Designing a minibinder against a helix-turn-helix DNA-binding protein

An aspartate sits on a loop of our target, a negative charge right after a pair of phenylalanines. The protein, known from a complex with DNA, has a catalytic motif and a helix-turn-helix motif.

Here is the target: MKKKKKKEPPLKTNKYRGEKWFPLLGHEKMYEISDYGRLKQIRTSSGQLIKIIQKGIKLKRNGRKELIVNVVSPKTGIANYVPLRFLMEMQFFDRQYVKPIDGDYTNLKLSNLVLVKIKKRTAIAKELL

And here is our starting binder, 83 residues long: ESLMVQYLRVAHELRLLRRKIRMKKAAGQPASEAEIRRARRLARQAERILRRMPPGVEKDQMRRVYDNLRRKVEKLAGIKLPQ

Predicted structure:
Amino acid sequence: MKKKKKKEPPLKTNKYRGEKWFPLLGHEKMYEISDYGRLKQIRTSSGQLIKIIQKGIKLKRNGRKELIVNVVSPKTGIANYVPLRFLMEMQFFDRQYVKPIDGDYTNLKLSNLVLVKIKKRTAIAKELL
Amino acid sequence: ESLMVQYLRVAHELRLLRRKIRMKKAAGQPASEAEIRRARRLARQAERILRRMPPGVEKDQMRRVYDNLRRKVEKLAGIKLPQ
Repeated sequence: MKKKKKKEPPLKTNKYRGEKWFPLLGHEKMYEISDYGRLKQIRTSSGQLIKIIQKGIKLKRNGRKELIVNVVSPKTGIANYVPLRFLMEMQFFDRQYVKPIDGDYTNLKLSNLVLVKIKKRTAIAKELL
Repeated sequence: ESLMVQYLRVAHELRLLRRKIRMKKAAGQPASEAEIRRARRLARQAERILRRMPPGVEKDQMRRVYDNLRRKVEKLAGIKLPQ
């Protein structure tokens, strides 16, 4: 039984055709998030302009791999490790829970995400807004 | 620019406006007349874009997400937004 191979996205400055970037809610000065499910740091906490796409760390959770990214809170300066899927839910789905259509929790393109149920977000989610 | 991207830009602006109005309300200040006019303009834009989206899962999901956002802004500002 073999899954269809998917070409992994490039790790750094490669652009995806048609990818659009939006200021990350609650972190608009430091981060942008894309409709392809990528996170970009656009400024350091000191305000220096940078443009670094966050690769993320693949961690197995509940029998599936997810991308975990480090997001620095502008209020506290403290780094939080959060699933990238969580940022997609907050940004594009008004805090509602989503699942990937293809079952791959690292494929976070907006077109691959479907609503599964409505739930309230945790305290950390509120802080990110 | 696709209809989805157009919708996402409008929805993003409305979410930023909701956050501003919420912060003002927590400080005892009502939404300004300008903020209410902007909310109405954004709501009209979102409705036009959503209605133009082709039928399908993406349209249905964004309609549900947007309707929740619209209702939250209506409650927060004490207004009705275009549908």

The structures are all models, so every effect on binding is a prediction rather than a measurement.

That aspartate is the target's Asp94. The binder's first helix lies along target Phe22, Pro23, Leu25 and Gln91, while its third meets target Phe93 and the strand from Leu113 to Leu115. Each change is made to the binder and compared with the baseline, the best design so far.

1. With Gln61 to Glu and Arg64 to Leu in place, predicted binding is far weaker than the baseline's. Gln61, in the third helix, hydrogen-bonds to the backbone of target Leu113 and Leu115. Glutamate keeps only a contact with target Val114, while Leu64 still rests on Leu115. The lost bonds are suspects, though the changes come together.

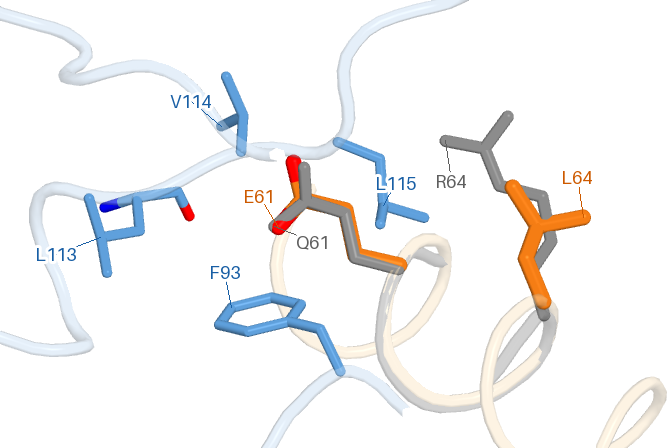
Gln61 to Glu and Arg64 to Leu beside target Leu113, Val114 and Leu115, with old side chains gray, new ones orange and target residues blue. Throughout, dashed lines are the polar contacts of just the one model drawn; the text goes by what most predictions agree on, which may be fewer bonds.

2. Arg9 to Ile seems, in the model, to hurt binding. Isoleucine removes a positive charge near target Lys20 and packs against Lys20 and Phe22. That sounds favorable, so the contacts leave this loss unexplained.

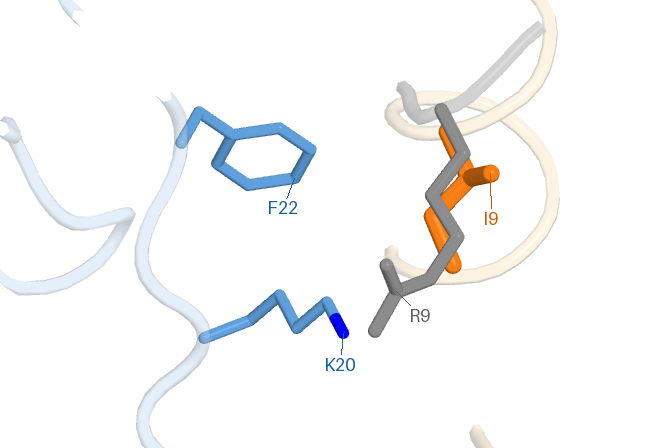
Arg9 to Ile beside target Lys20 and Phe22.

3. For Gln61 to Phe, computed affinity falls sharply, and the binder finds no reliable placement. A bulky ring cannot make glutamine's hydrogen bonds, which is probably the trouble.

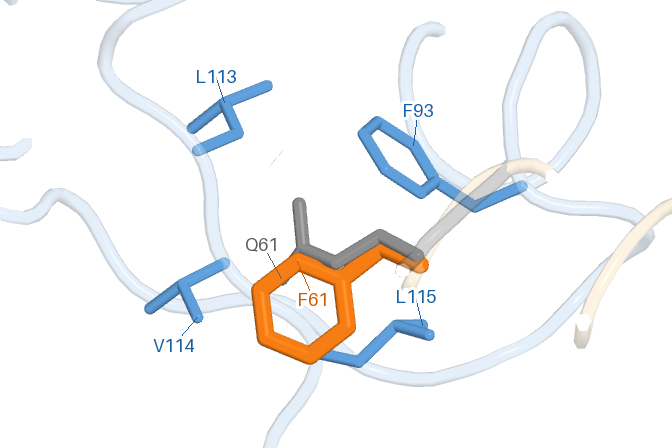
Gln61 to Phe, laid onto the baseline pose, near target Phe93, Leu113 and Leu115.

4. The variant with Arg18 to His and Val65 to Trp is expected to bind much less tightly, and its position is uncertain. Arg18 normally forms a salt bridge with target Asp94, and Val65 nestles against target Phe93 and Leu115. Lost charge, crowding or both could be responsible.

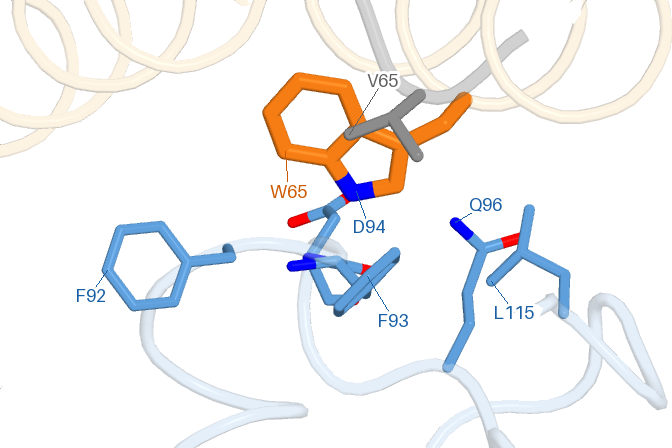
Val65 to Trp among target Phe93, Asp94 and Leu115.

5. Changing Gln61 to Met greatly decreases predicted affinity. Methionine packs against target Phe93 and the whole stretch from Leu113 to Leu115, but the backbone hydrogen bonds disappear. Nonpolar contact apparently cannot replace them.

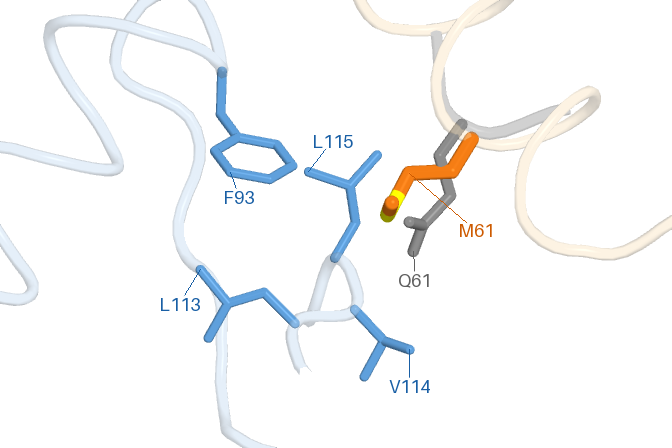
Gln61 to Met against target Phe93, Leu113, Val114 and Leu115.

6. With Gln61 to Leu, modeled binding is far weaker, and no dependable pose emerges. Leucine is near glutamine in size, which points again to the missing amide.

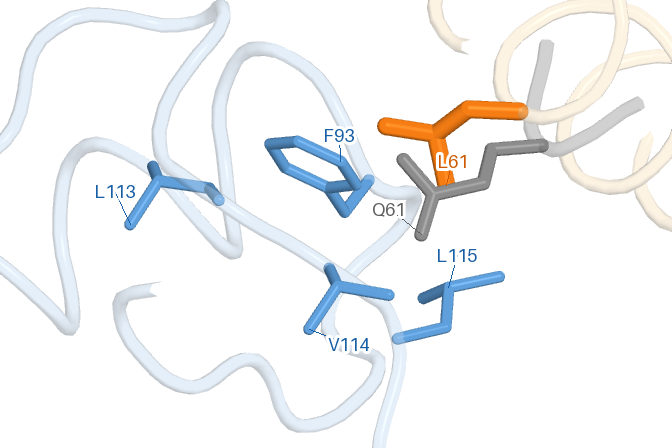
Gln61 to Leu beside target Leu113, Val114 and Leu115.

7. Met4 to Tyr looks very damaging to predicted binding. Both side chains touch target Leu110 from the start of the first helix, so the contacts offer no explanation. Perhaps a rigid ring fits less well than a flexible chain.

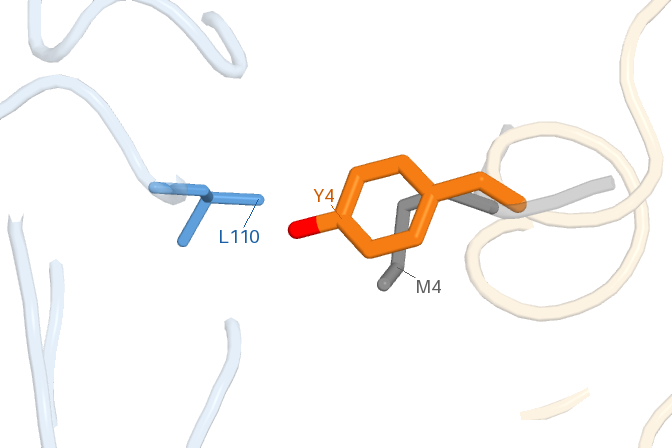
Met4 to Tyr next to target Leu110.

8. For Val5 to Ile with Arg9 to Lys, computed affinity is on par with the baseline. Ile5 keeps the contact with target Lys20 and reaches target Asp35, while Lys9 only grazes target Phe22. Both changes preserve the original chemistry, and we keep the baseline.

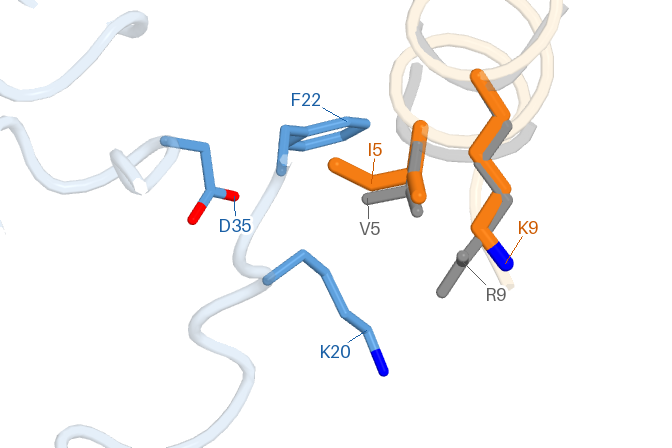
Val5 to Ile and Arg9 to Lys near target Lys20, Phe22 and Asp35.

9. The variant with Arg19 to Val and Lys72 to Leu is expected to bind far less tightly. Their salt bridges, to target Glu28 and Asp94 respectively, both vanish. Val19 touches target Leu129 instead, and the binder shifts, pulling its His12 away from target Pro23 and Gln91. We cannot apportion the blame.

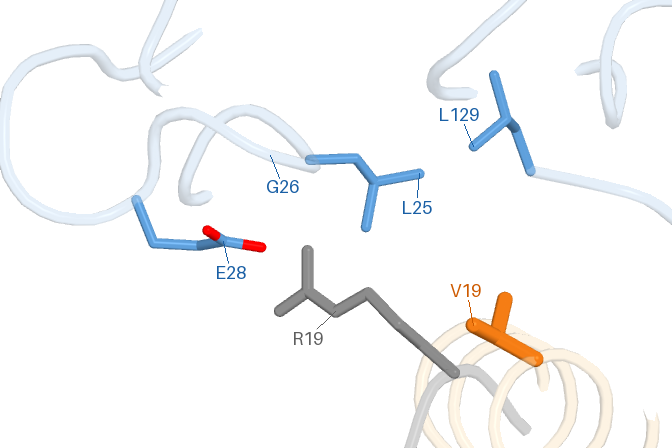
Arg19 to Val near target Leu25, Glu28 and Leu129.

10. Changing Lys72 to Glu increases predicted affinity. This third-helix position trades a salt bridge with target Asp94 for a nearby like charge. Binder His12 also loses its hydrogen bond to target Gln91, and binder Arg22 approaches target Arg95, another like charge. None of this explains the gain, but Glu72 joins the baseline.

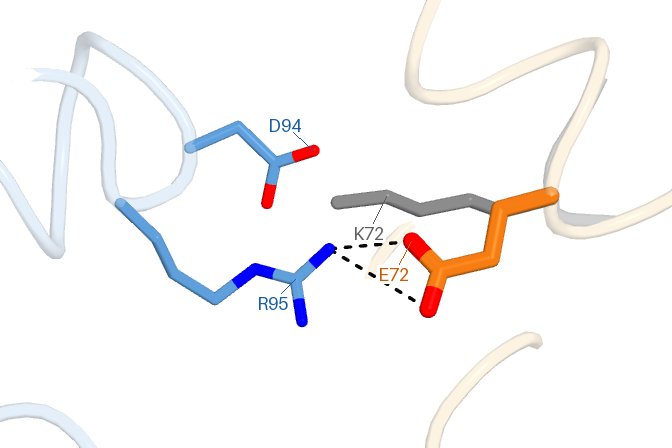
Lys72 to Glu near target Asp94 and Arg95.

11. With Leu8 to Lys and Glu72 to Asp, modeled binding is far weaker than the new baseline's, and the binder has no convincing pose. Leu8 sits against target Phe22 and Phe92. A charge between those rings is plausibly costly, though the shorter acid at 72 may contribute.

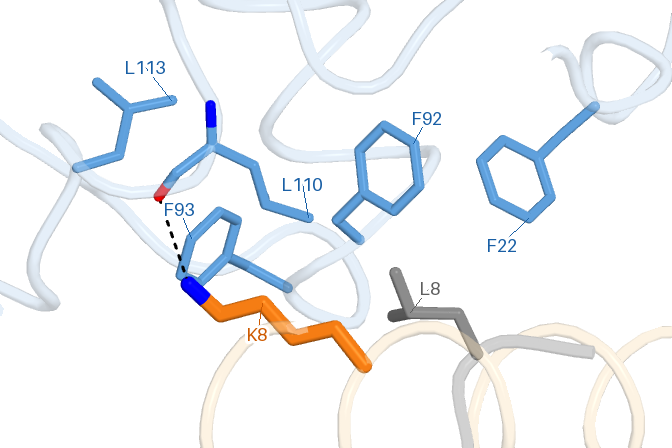
Leu8 to Lys among target Phe22, Phe92 and Leu110.

12. Gln61 to His seems to hurt predicted binding badly, leaving the placement unresolved. Histidine can form hydrogen bonds, but its ring presumably cannot match the reach and geometry of glutamine's amide.

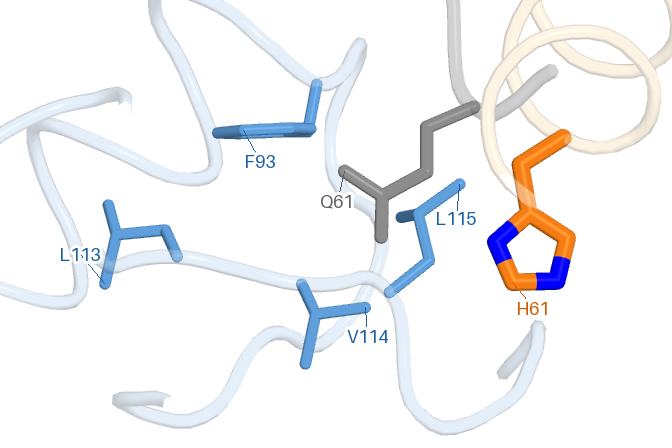
Gln61 to His beside target Leu113, Val114 and Leu115.

13. For Glu1 to Arg with Leu8 to Glu, computed affinity drops steeply. Position 1 loses a salt bridge with target Lys20, and Glu8 keeps target Phe92 but lets go of Phe22. Binder Met4 also leaves target Leu110. This again suggests that the aromatic patch dislikes charge, although neither change is tested alone.

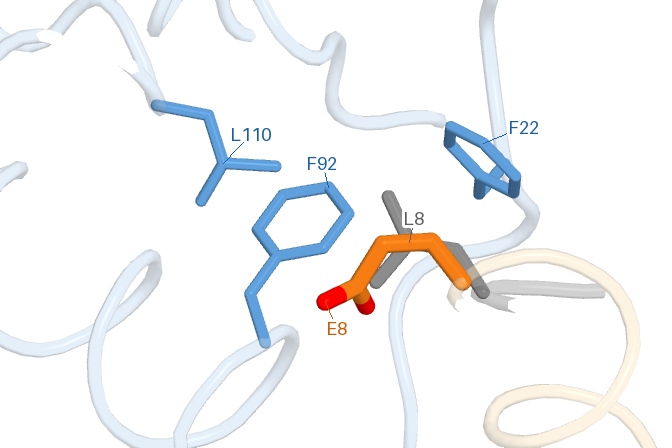
Leu8 to Glu near target Phe22, Phe92 and Leu110.

14. The variant with His12 to Val and Gln61 to Leu is expected to bind much less tightly, with no trustworthy pose. His12 only brushes the target in this baseline. Since Leu61 was already very damaging alone, we learn little about valine at 12.

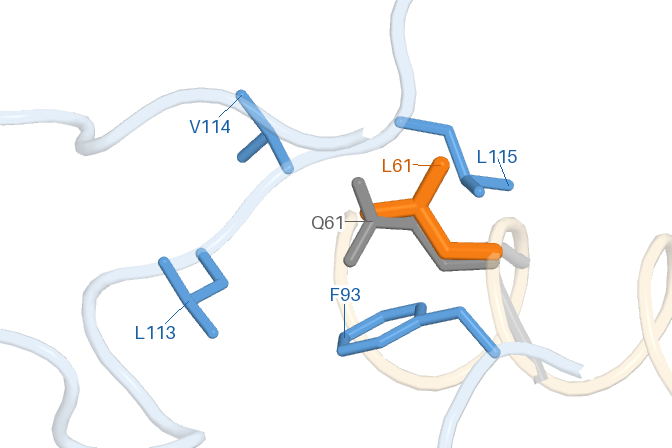
Gln61 to Leu, laid onto the baseline pose, beside target Leu113, Val114 and Leu115.

15. Changing Arg18 to Gln and Arg19 to Glu greatly decreases predicted affinity. Their salt bridges to target Asp94 and Glu28 break, and neither newcomer holds a lasting contact. These acidic loop residues probably favor positive partners on the first helix.

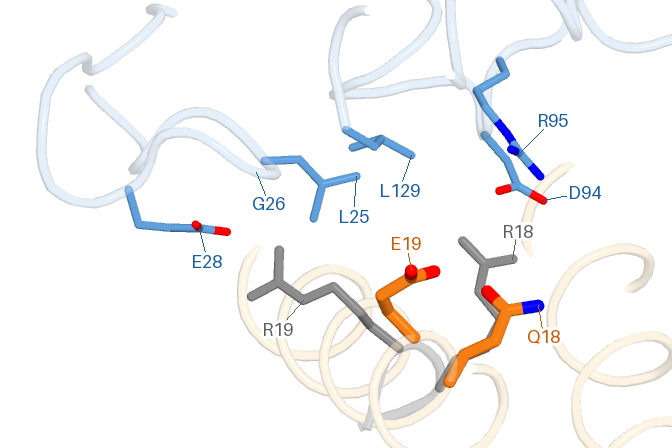
Arg18 to Gln and Arg19 to Glu near target Glu28, Asp94 and Arg95.

16. With His12 to Phe and Leu16 to Lys, predicted binding is stronger. Phe12 packs onto target Pro23 and Leu25, which histidine merely skimmed. Lys16 gives up leucine's packing on Leu25, lightly touching it and target Glu28, while binder Val5 picks up target Phe22. A nonpolar ring should suit this surface, but the credit belongs to the pair, and both enter the baseline.

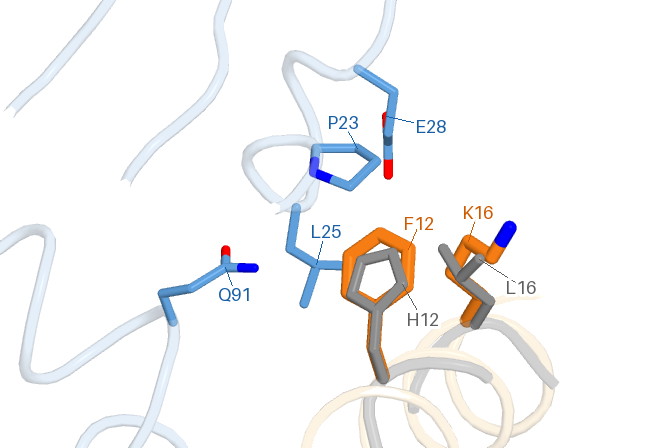
His12 to Phe and Leu16 to Lys near target Pro23, Leu25 and Glu28.

17. Leu69 to Val seems to matter little for modeled binding. Valine, in the third helix, sits more closely against target Asp94, while binder Arg15 loses its packing on target Gln91. The effects may offset each other, and the baseline stands.

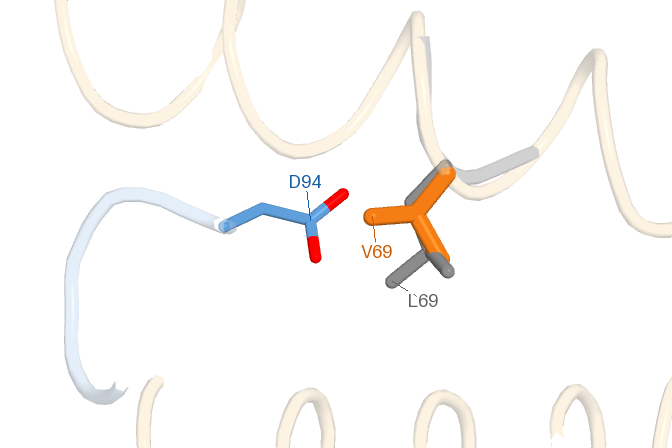
Leu69 to Val next to target Asp94.

18. For Val65 to Leu with Leu76 to Val, computed affinity declines. Leu65 retains target Phe93 and Leu115 and adds Gln96, but binder Met62 comes off Phe93. Position 76 has no steady target contact either way. The longer side chain may displace its neighbor, though the change at 76 could affect the binder's fold.

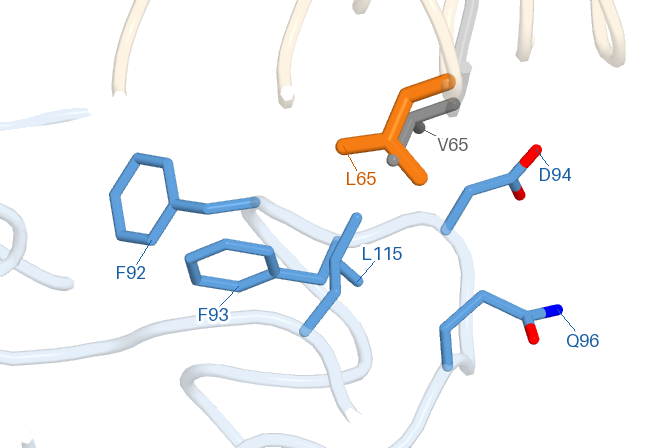
Val65 to Leu among target Phe93, Gln96 and Leu115.

19. Taken alone, Arg18 to Val is expected to bind less tightly. The salt bridge to target Asp94 goes, and binder Val5 and Arg15 lose packing on target Phe22 and Gln91. This lone change supports the idea that the arginine's charge and reach matter.

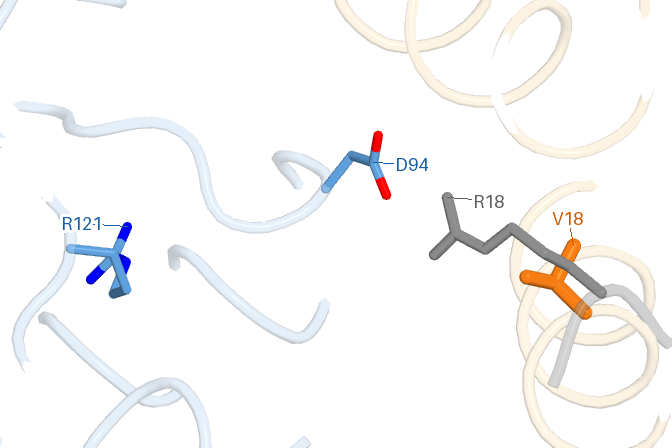
Arg18 to Val near target Asp94 and Arg121.

Our best design therefore carries Lys72 to Glu, His12 to Phe and Leu16 to Lys. It is predicted to bind far better than the start, with a confidently modeled interface.

Here is its sequence: ESLMVQYLRVAFELRKLRRKIRMKKAAGQPASEAEIRRARRLARQAERILRRMPPGVEKDQMRRVYDNLRREVEKLAGIKLPQ

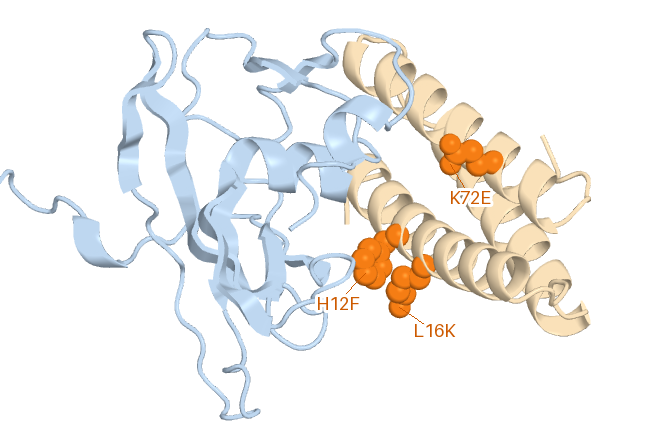
The final complex, with the target pale blue, the binder pale orange and the side chains that differ from the start as orange spheres.

So what does this target want? Above all, the predictions favor glutamine at binder position 61, hydrogen-bonding to the backbone of target Leu113 and Leu115. Every replacement tried there fares far worse. Beside it, they favor Met62 and a compact Val65 against target Phe93.

Along the first helix, they favor nonpolar side chains: Met4 on target Leu110, Leu8 on target Phe22 and Phe92, and Phe12, introduced with Lys16, on target Pro23 and Leu25. They also favor long, positive side chains at 9, 18 and 19, although 19 is never changed alone. Binder Arg18 pairs with target Asp94, as does the untested Arg15, which also bonds to the backbone of target Met90 and Gln91.

The models argue against a ring at 4 and, less directly, against charge at 8 or extra bulk at 65. And at 72 they prefer glutamate to lysine despite the nearby target Asp94, so not every salt bridge needs preserving.